# Designing an antibody Fv against an NmrA family protein

The starting design is an antibody Fv set against helices and loops of an NmrA family NAD(P)-binding protein from Actinomycetes, with its heavy chain making most of the contact. All structures and binding outcomes here come from a prediction model, not from measurement.

Target: MWTIIKPGFFMENFRLDASYLLPRGVEGGIVSVLKPSTRLSLVAVHDIGVTVAAAVAEPARFHRVELELASDHLPMTAIAETLGRALGAPLTAPDMTEAEALAAGMPAYAGLSMELMNLAGQPARPEFARELGIPLTSFETWTRTGL

Starting design: VH: QVQLQESGPGLVKPSETLSLTCTVSGGSIKERGKRWGWIRQPPGKGLEWIGSIVFTGYTFYNPSLKSRVTISVDTSKNQFSLKMNSMTAADTAVYYCARSSFGKSKSKPNIWYSYFDYWGQGTLVTVSS VL: QSALTQPPSVSGAPGQRVAISCTGSSANIGGGSSVHWYQQLPRTAPKLLIYGNSKRPSGVPDRFSGSQSGTSASLVITGLQPEDEADYFCQSYDVSQKALVFGTGTKVTVL

The predicted pose of the binder on its target:
């Protein structure tokens, strides 16, 4: 009896206290090498917990399931607009080089993984968890409750 | 034209909680691209940003005060509020509410800035037994 | 210590030019954070005077100008008038403090 849950990009990475996507606060804007059109398979940490709880409660339904878990699937442009609405700021999706992003405070370890997301995307989709009856948190809802 | 007005008690006892409300008129607290802030000024001294709130409920706090400050918004009343716990004599000040607007840096893309474009008249809060 | 330092006072005769410095660091002005200026007349609330380093809101006379260079900013008042006697504060964002910060304030006296 086993289940594998493969979560996507944590929505919590966009929190100011994470010092990851907004390393210079809101005024410094989003800092990343993710292209404006790059789509992220976003997951709220809460939805991971709900998924684990469901798998424990119904082991037969989740037996031998490998779930690519996402709560939402959005381009960086939609992420920036939604985040900006929540933070009261005119955020835009950056289109910057790695050198520019590093100079603006992007952590050195982030660049390779983000470039892989630009090239190959992420496999998780909200439909996969939805087919298992798991309630999901949209990015917009998460910005009101978890940001 | 947007107007802001502070209201609340002018006297607070040491260790008690300050509670202030700012009423917005001539405009909506739900206006996109705005934040609603609290700034204080001890008598004869400079200005200190306390924190700001977006109508969505998201808050920004001065880290030096964060442990004892709560800012909230009531969009149905077009108001936002400040609570500050554990008041001491050092907290005696004029308290202002203000609106922030944003602009974009011309020389550095993806950087923008915020400034306070409308201020309330201020209310003096004295901490004394 | 304040992140933005201003001279405590400056003075000038009517019609003269005065300048007020706002000295910061790489964590604020030097890192690209814009500087804003507020005028506070006696017993009144602050009023926005300059934003975005050099922009004037509607209704502010063009004898007020702002500039930024390196880690510092400057507010210049030309043609000084008696009604310009007030306190002046700069304001910016400091990335190390993760806070909006105000300068220490400058009293302008018109002689």
């Amino acid at each position: 009896m086993w289940t594998i849950i493969k979560p996507g990009f944590f929505m919590e990475n966009f929190r100011l206290d994470a010092s990851y996507l907004l390393p210079r606060g809101v005024e410094g804007g989003i800092v990343s090498v993710l292209k404006p059109s790059t789509r992220l398979s976003l997951v709220a940490v809460h939805d991971i917990g709900v998924t684990v709880a469901a798998a424990v409660a119904e082991p037969a339904r989740f037996h031998r399931v490998e779930l690519e878990l996402a709560s939402d699937h959005l381009p960086m442009t939609a992420i920036a607009e939604t985040l900006g609405r929540a933070l009261g700021a005119p955020l835009t999706a950056p289109d910057m080089t790695e050198a520019e992003a590093l100079a603006a405070g992007m952590p050195a370890y982030a660049g390779l993984s983000m470039e892989l997301m630009n090239l190959a995307g992420q496999p998780a989709r909200p439909e996969f968890a939805r087919e298992l009856g798991i309630p999901l948190t949209s990015f917009e809802t998460w910005t009101r409750t978890g940001l | 034209q947007v107007q802001l007005q502070e209201s609340g008690p002018g006297l607070v006892k040491p260790s008690e909680t300050l509670s202030l409300t700012c009423t917005v008129s001539g405009g909506s607290i739900k206006e996109r691209g705005k934040r609603w802030g609290w700034i204080r000024q001890p008598p004869g001294k400079g200005l200190e940003w306390i924190g700001s709130i977006v109508f969505t409920g998201y808050t920004f706090y001065n880290p030096s005060l964060k442990s004892r400050v709560t800012i909230s918004v009531d969009t149905s009343k077009n108001q936002f509020s400040l609570k500050m716990n554990s008041m001491t004599a050092a907290d005696t000040a004029v308290y202002y509410c203000a609106r922030s607007s944003f602009g974009k840096s011309k020389s550095k893309p993806n950087i923008w800035y915020s400034y306070f474009d409308y201020w309330g008249q201020g209310t003096l809060v004295t901490v004394s037994s | 210590q304040s992140a933005l330092t201003q001279p405590p006072s400056v003075s000038g005769a009517p019609g003269q030019r005065v300048a007020i410095s706002c000295t910061g660091s790489s964590a604020n002005i030097g890192g690209g954070s814009s500087v804003h200026w507020y005028q506070q007349l006696p017993r009144t609330a602050p009023k926005l005077l300059i934003y975005g380093n050099s922009k004037r809101p509607s209704g502010v006379p063009d004898r007020f100008s702002g500039s930024q260079s390196g880690t510092s900013a400057s507010l210049v008042i030309t043609g000084l008038q008696p009604e310009d006697e007030a306190d002046y504060f700069c304001q910016s964002y400091d990335v190390s403090q993760k806070a909006l910060v105000f300068g220490t304030g400058t009293k302008v006296t018109v002689l």

Binder residues carry H: (heavy) or L: (light), and target residues have no prefix. Numbering runs sequentially along each chain, not by an antibody scheme.

CDR-H2 lies against a hydrophobic patch formed by Leu16, Val26, Leu87 and Leu147. CDR-H3 spans Val26 and Glu27 on one side and Gly88 to Pro90 on the other, while CDR-L3 meets Arg24 and Glu27. Each round modifies the incumbent, the best design so far, and is compared with it.

## Round 1: H:F60V + H:N110M + H:W112V

H:Phe60 rests against Leu16, Val26 and Leu87. In CDR-H3, H:Asn110 hydrogen-bonds to the Ile30 backbone, and H:Trp112 covers Val26, Glu27, Ala89 and Pro90, bonding to the Val26 and Glu27 backbones.

The variant is a poorer predicted binder. H:Val60 loses touch with the target, H:Met110 only grazes it, and H:Val112 keeps Glu27 and Pro90. Lost hydrophobic contact is a plausible cause, though the substitutions cannot be separated.

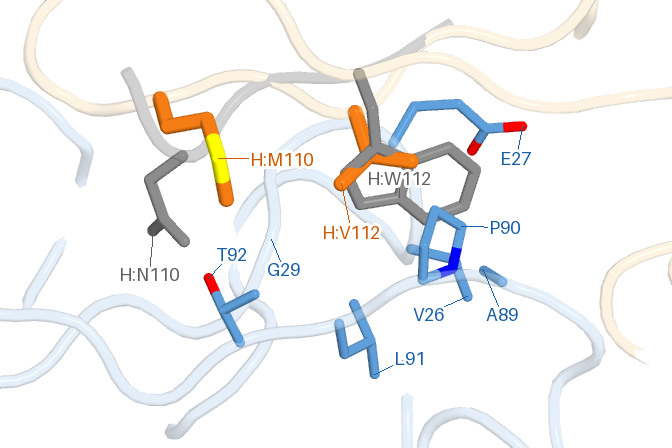
H:W112V and H:N110M near Val26, Glu27 and Pro90, with old side chains gray, new ones orange and target residues blue. The close-ups each come from a single predicted structure, whose polar contacts are dashed; the text follows the consensus of the predictions, so the two can differ.

## Round 2: H:Y58R

H:Tyr58, in CDR-H2, lies against Leu87 and Leu147.

With arginine here, the Fv is far less likely to bind, by the model, and cannot be placed reliably. A flexible, charged side chain is probably a poor match for leucines.

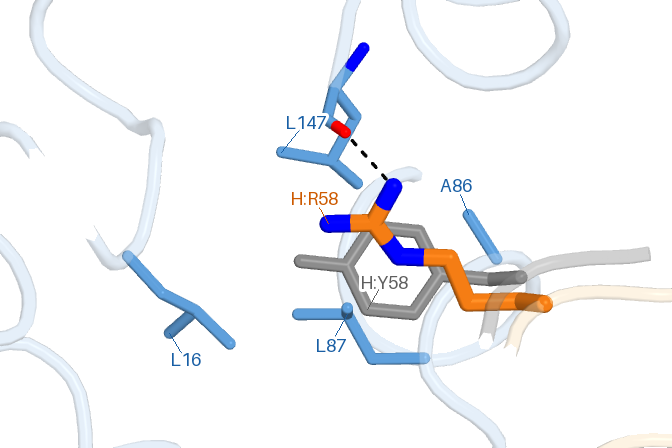
H:Y58R beside Leu16, Leu87 and Leu147.

## Round 3: H:Y58N

The same tyrosine, against Leu87 and Leu147, becomes a small, neutral asparagine.

This is expected to reduce affinity sharply, and no dependable complex emerges. Charge alone therefore cannot explain both results; the patch seems to need the ring's broad nonpolar face.

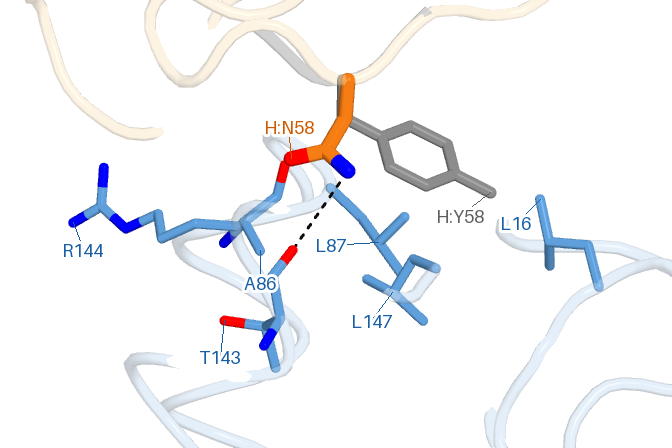
H:Y58N beside Leu16, Leu87 and Leu147.

## Round 4: H:N110Y + H:W112A

The substitutions replace H:Asn110, bonded to the Ile30 backbone, and H:Trp112, spread over Val26, Glu27, Ala89 and Pro90.

The pair is expected to help and becomes the incumbent. H:Tyr110 reaches Met96, whose sulfur-bearing side chain suits an aromatic partner. H:Ala112 retains Pro90 and the backbone-to-backbone bond with Glu27. H:Lys104 settles against Pro90, while H:Ile111 eases off Arg24. Neither substitution can take sole credit, but the tryptophan's bulk appears dispensable here.

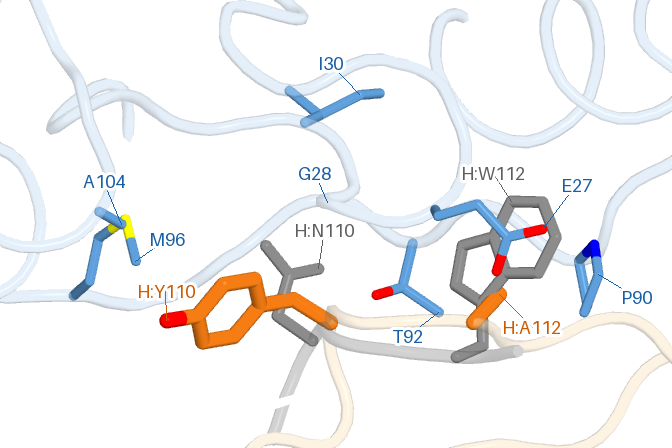
H:W112A and H:N110Y with Glu27, Pro90 and Met96.

## Round 5: H:K104F + H:Y110L + L:Y93K

H:Lys104 leans on Pro90, H:Tyr110 on Met96, and L:Tyr93 of CDR-L3 on Glu27.

The result is a much poorer predicted binder, with no trustworthy placement. Lysine might seem a natural partner for Glu27, but any attraction apparently fails to offset the combined disruption.

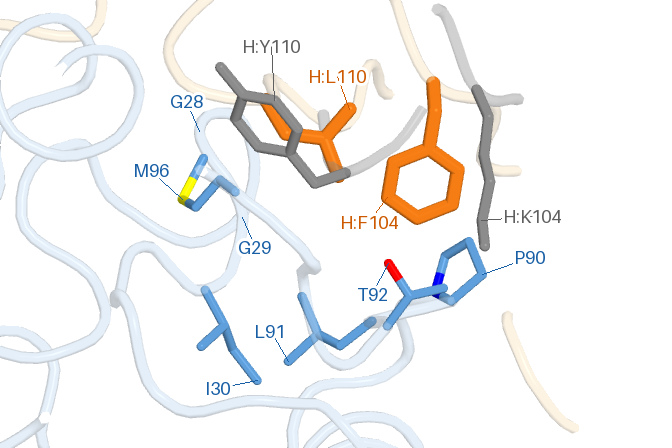
H:Y110L and H:K104F near Pro90, Thr92 and Met96, overlaid on the incumbent's pose.

## Round 6: H:Y58H + H:S114R + L:Y93P

H:Tyr58 now touches Leu16 as well as Leu87 and Leu147. H:Ser114 of CDR-H3 hydrogen-bonds to Glu27, which L:Tyr93 flanks.

These changes are expected to hurt badly, and the model finds no convincing arrangement. Histidine is more polar than tyrosine, and the other substitutions disturb the surroundings of Glu27, so either site could be responsible.

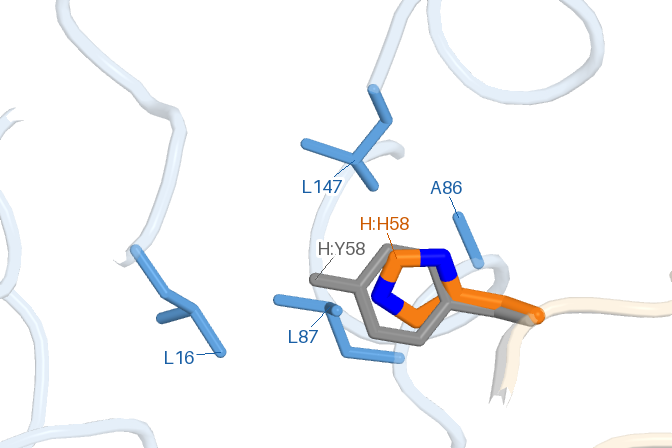
H:Y58H among Leu16, Leu87 and Leu147, overlaid on the incumbent's pose.

## Round 7: H:A112P

H:Ala112 touches Pro90 and pairs its backbone with that of Glu27.

Proline is expected to reduce affinity. It sits against Gly29 instead, and the Glu27 bond disappears, plausibly because proline has no amide hydrogen and restricts the loop. H:Lys104 shifts from Pro90 to Thr92 and H:Tyr110 leaves Met96, while H:Lys108 gains a bond to the Asp95 backbone.

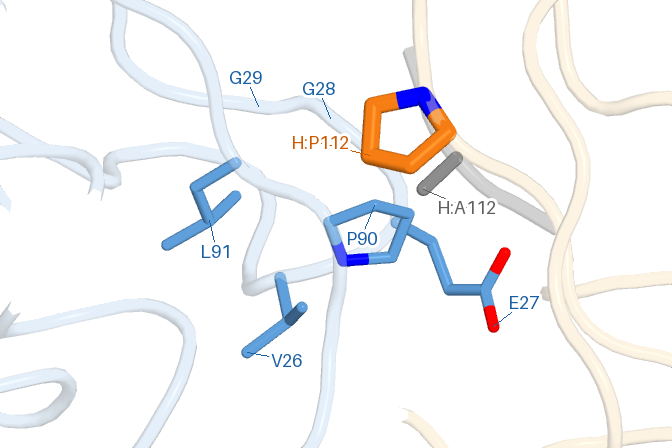
H:A112P near Glu27, Gly29 and Pro90.

## Round 8: L:V95F

L:Val95, in CDR-L3, only brushes Arg24 in the incumbent.

Phenylalanine gives a much better predicted binder and is carried forward. Its ring lies against Arg24 and Gly28, probably benefiting from arginine's flat, charged group and the backbone that glycine leaves exposed. The surrounding interface also gains: H:Arg35 forms a salt bridge with Glu27, H:Lys104 bonds to Thr92, and L:Tyr93 bonds to the Arg24 backbone.

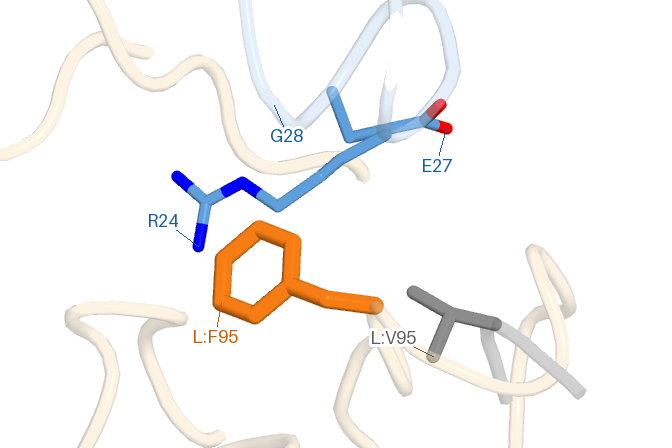
L:V95F with Arg24, Glu27 and Gly28.

## Round 9: H:G33K + H:F60L + L:F95V

H:Gly33 of CDR-H1 skims Gly88, H:Phe60 covers Leu16, Val26 and Leu87, and L:Phe95 lies over Arg24 and Gly28.

By the model, this variant is much less likely to bind. H:Lys33 adds little contact, H:Leu60 just reaches Leu16, and L:Val95 keeps only Arg24. L:Tyr93 and L:Lys98 lose their bonds to the target backbone. Undoing round 8 probably explains part of the drop, and weaker coverage of the hydrophobic patch may add to it.

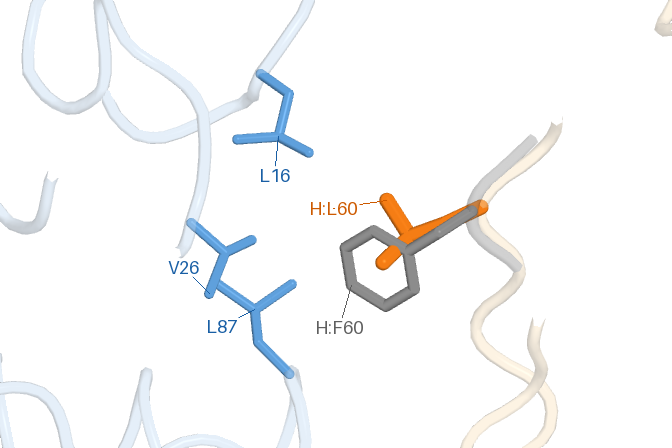
H:F60L facing Leu16, Val26 and Leu87.

## Round 10: H:I111K + L:Y93V + L:K98R

H:Ile111 lightly touches Arg24, Glu27 and Gly28. L:Tyr93 bonds to the Arg24 backbone and flanks Glu27, while L:Lys98 bonds to the Pro23 backbone and lies along Arg24.

A large loss of affinity is predicted, with the placement left unresolved. Valine cannot supply tyrosine's ring or hydroxyl, and extra positive charge near Arg24 may also be unfavorable.

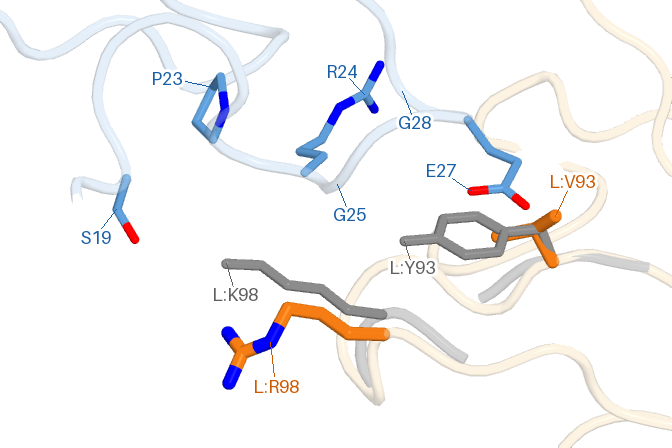
L:K98R and L:Y93V near Pro23, Arg24 and Glu27, overlaid on the incumbent's pose.

## Round 11: H:G103M + L:G31Q + L:F95T

H:Gly103 of CDR-H3 grazes Pro90 and L:Gly31 of CDR-L1 grazes Arg24. L:Phe95 covers Arg24 and Gly28.

The set is expected to hurt. L:Gln31 gains a hydrogen bond to Arg24, but H:Met103 finds no lasting partner and L:Thr95 misses Gly28. The Glu27 salt bridge and the backbone bonds from L:Tyr93 and L:Lys98 vanish. New polar contacts seemingly do not make up for the missing ring.

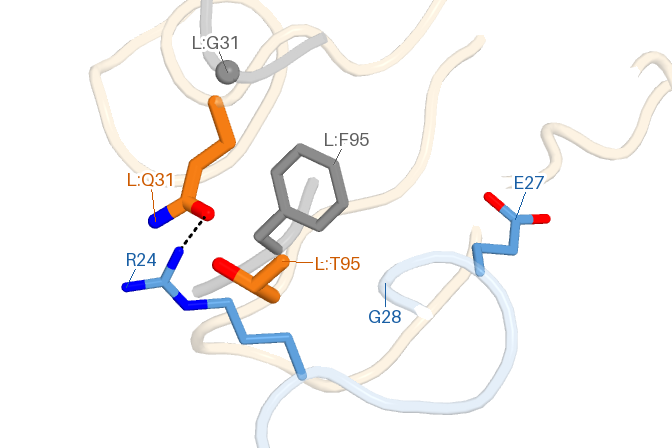
L:F95T and L:G31Q around Arg24 and Gly28.

## Round 12: H:T56S + H:S114R + L:Y93F

H:Thr56 of CDR-H2 has slight contact with Ala86. H:Ser114 bonds to Glu27, and L:Tyr93 touches Glu27 while bonding to the Arg24 backbone.

This Fv is a far poorer predicted binder. H:Ser56 changes little, but H:Arg114 bonds to the Gly88 backbone instead of Glu27, and L:Phe93 loses the Arg24 bond. H:Phe102 leaves Gly88 and Ala89, and H:Lys104 lets go of Thr92. Arginine may crowd CDR-H3, and the missing tyrosine hydroxyl may also matter.

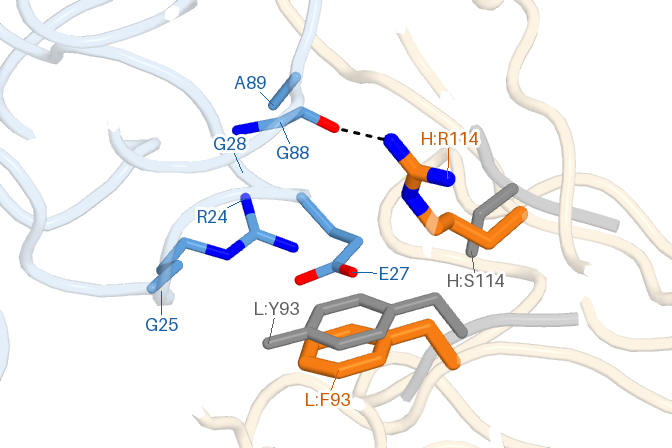
L:Y93F and H:S114R with Arg24, Glu27 and Gly88.

## Round 13: H:G33R + H:Y58P + H:Y110D

H:Gly33 sits lightly by Gly88, H:Tyr58 covers Leu16, Leu87 and Leu147, and H:Tyr110 meets Met96.

Binding becomes far less likely, by the model, which settles on no credible complex. Removing H:Tyr58 could suffice, judging by rounds 2 and 3, and aspartate is an unlikely partner for methionine.

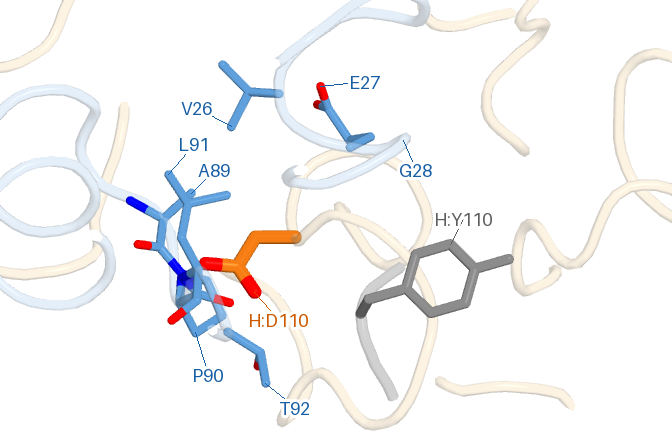
H:Y110D near Gly28, Pro90 and Thr92, overlaid on the incumbent's pose.

## Round 14: H:T56A + H:Y110L

H:Thr56 grazes Ala86, and H:Tyr110 rests against Met96.

Together the substitutions are expected to reduce affinity. H:Ala56 loses contact, and H:Leu110 only skims Gly28, Gly29 and Thr92. H:Pro109 takes over Met96 and H:Lys108 forms a salt bridge with Glu100, but the H:Lys104 bond to Thr92 and the L:Tyr93 bond to Arg24 are lost. The tyrosine may help position the loop, although H:T56A could share responsibility.

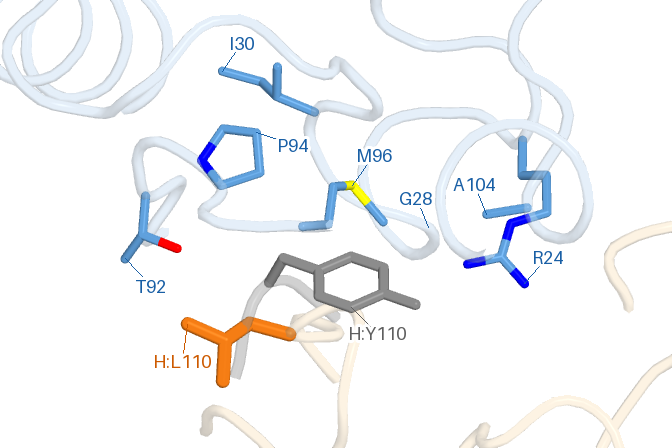
H:Y110L near Gly28, Thr92 and Met96.

## Round 15: H:Y58N + H:G103P

H:Tyr58 lies on Leu16, Leu87 and Leu147, while H:Gly103 just reaches Pro90.

The pair is expected to hurt severely and yields no reliable placement. H:Y58N did the same alone in round 3, so little can be inferred about the proline.

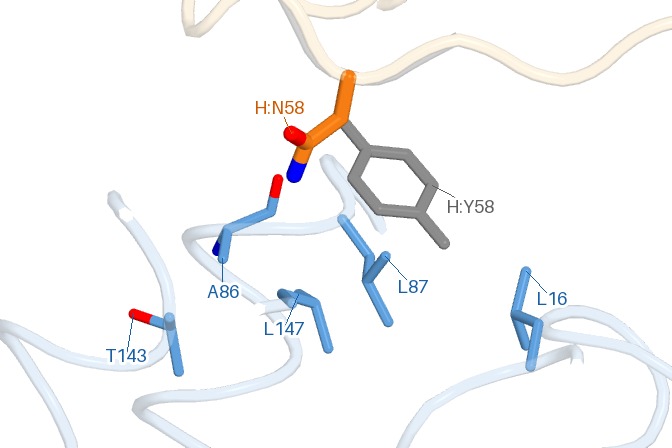
H:Y58N by Leu16, Leu87 and Leu147, overlaid on the incumbent's pose.

## Round 16: H:G33N + H:R35K + H:S100Q

In CDR-H1, H:Gly33 brushes Gly88, and H:Arg35 forms a salt bridge with Glu27 and bonds to the Leu87 backbone. H:Ser100 has no consistent target contact.

The combination is expected to enhance affinity and becomes the incumbent. H:Asn33 rests against Pro90 and H:Gln100 lightly touches Glu27, while H:Lys35 gives up the arginine's bonds and only grazes Val26, Leu87 and Gly88. The new Pro90 contact may contribute, but the contacts do not fully explain the gain.

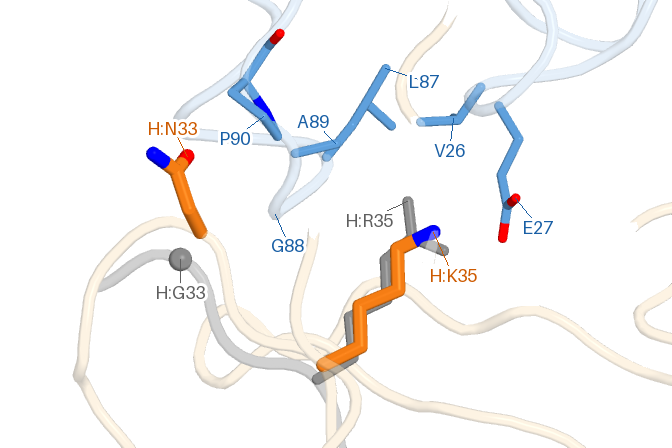
H:R35K and H:G33N with Glu27, Leu87, Gly88 and Pro90.

## The resulting design

The best design comes from round 16 and carries H:G33N + H:R35K + H:S100Q + H:N110Y + H:W112A + L:V95F. It is a far better predicted binder than the start, and its interface is modelled with confidence.

Final design: VH: QVQLQESGPGLVKPSETLSLTCTVSGGSIKERNKKWGWIRQPPGKGLEWIGSIVFTGYTFYNPSLKSRVTISVDTSKNQFSLKMNSMTAADTAVYYCARQSFGKSKSKPYIAYSYFDYWGQGTLVTVSS VL: QSALTQPPSVSGAPGQRVAISCTGSSANIGGGSSVHWYQQLPRTAPKLLIYGNSKRPSGVPDRFSGSQSGTSASLVITGLQPEDEADYFCQSYDFSQKALVFGTGTKVTVL

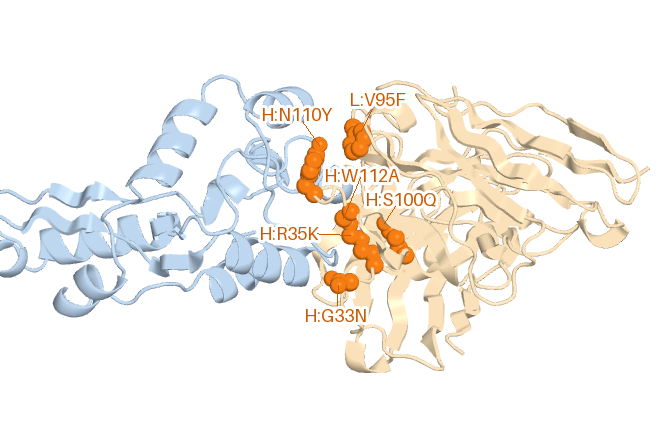
The final complex, with the target pale blue, the binder pale orange and side chains that differ from the start as orange spheres.

## What this target wants

The predictions favor aromatic cover on the hydrophobic patch: H:Tyr58 against Leu16, Leu87 and Leu147, with H:Phe60 alongside at Leu16 and Val26. They also favor L:Phe95 over Arg24 and Gly28. The evidence for H:Tyr58 and L:Phe95 is clearest, since those positions were changed alone.

Around Glu27, the favored designs keep the backbone bond from H:Ala112, the small hydrogen-bonding H:Ser114, and L:Tyr93, whose ring flanks the glutamate while the residue bonds to Arg24. L:Lys98 holds the Pro23 backbone. Further along, H:Phe102, H:Lys104 and H:Asn33 gather around Pro90, and aromatic H:Tyr110 reaches Met96.

The predictions argue against replacing H:Tyr58 with arginine or asparagine, shrinking L:Phe95, or putting proline at H:112. Combined substitutions also caution against smaller side chains at H:60, arginine at H:114 and loss of L:Tyr93. Well-fitted rings and backbone hydrogen bonds appear to count for more here than salt bridges.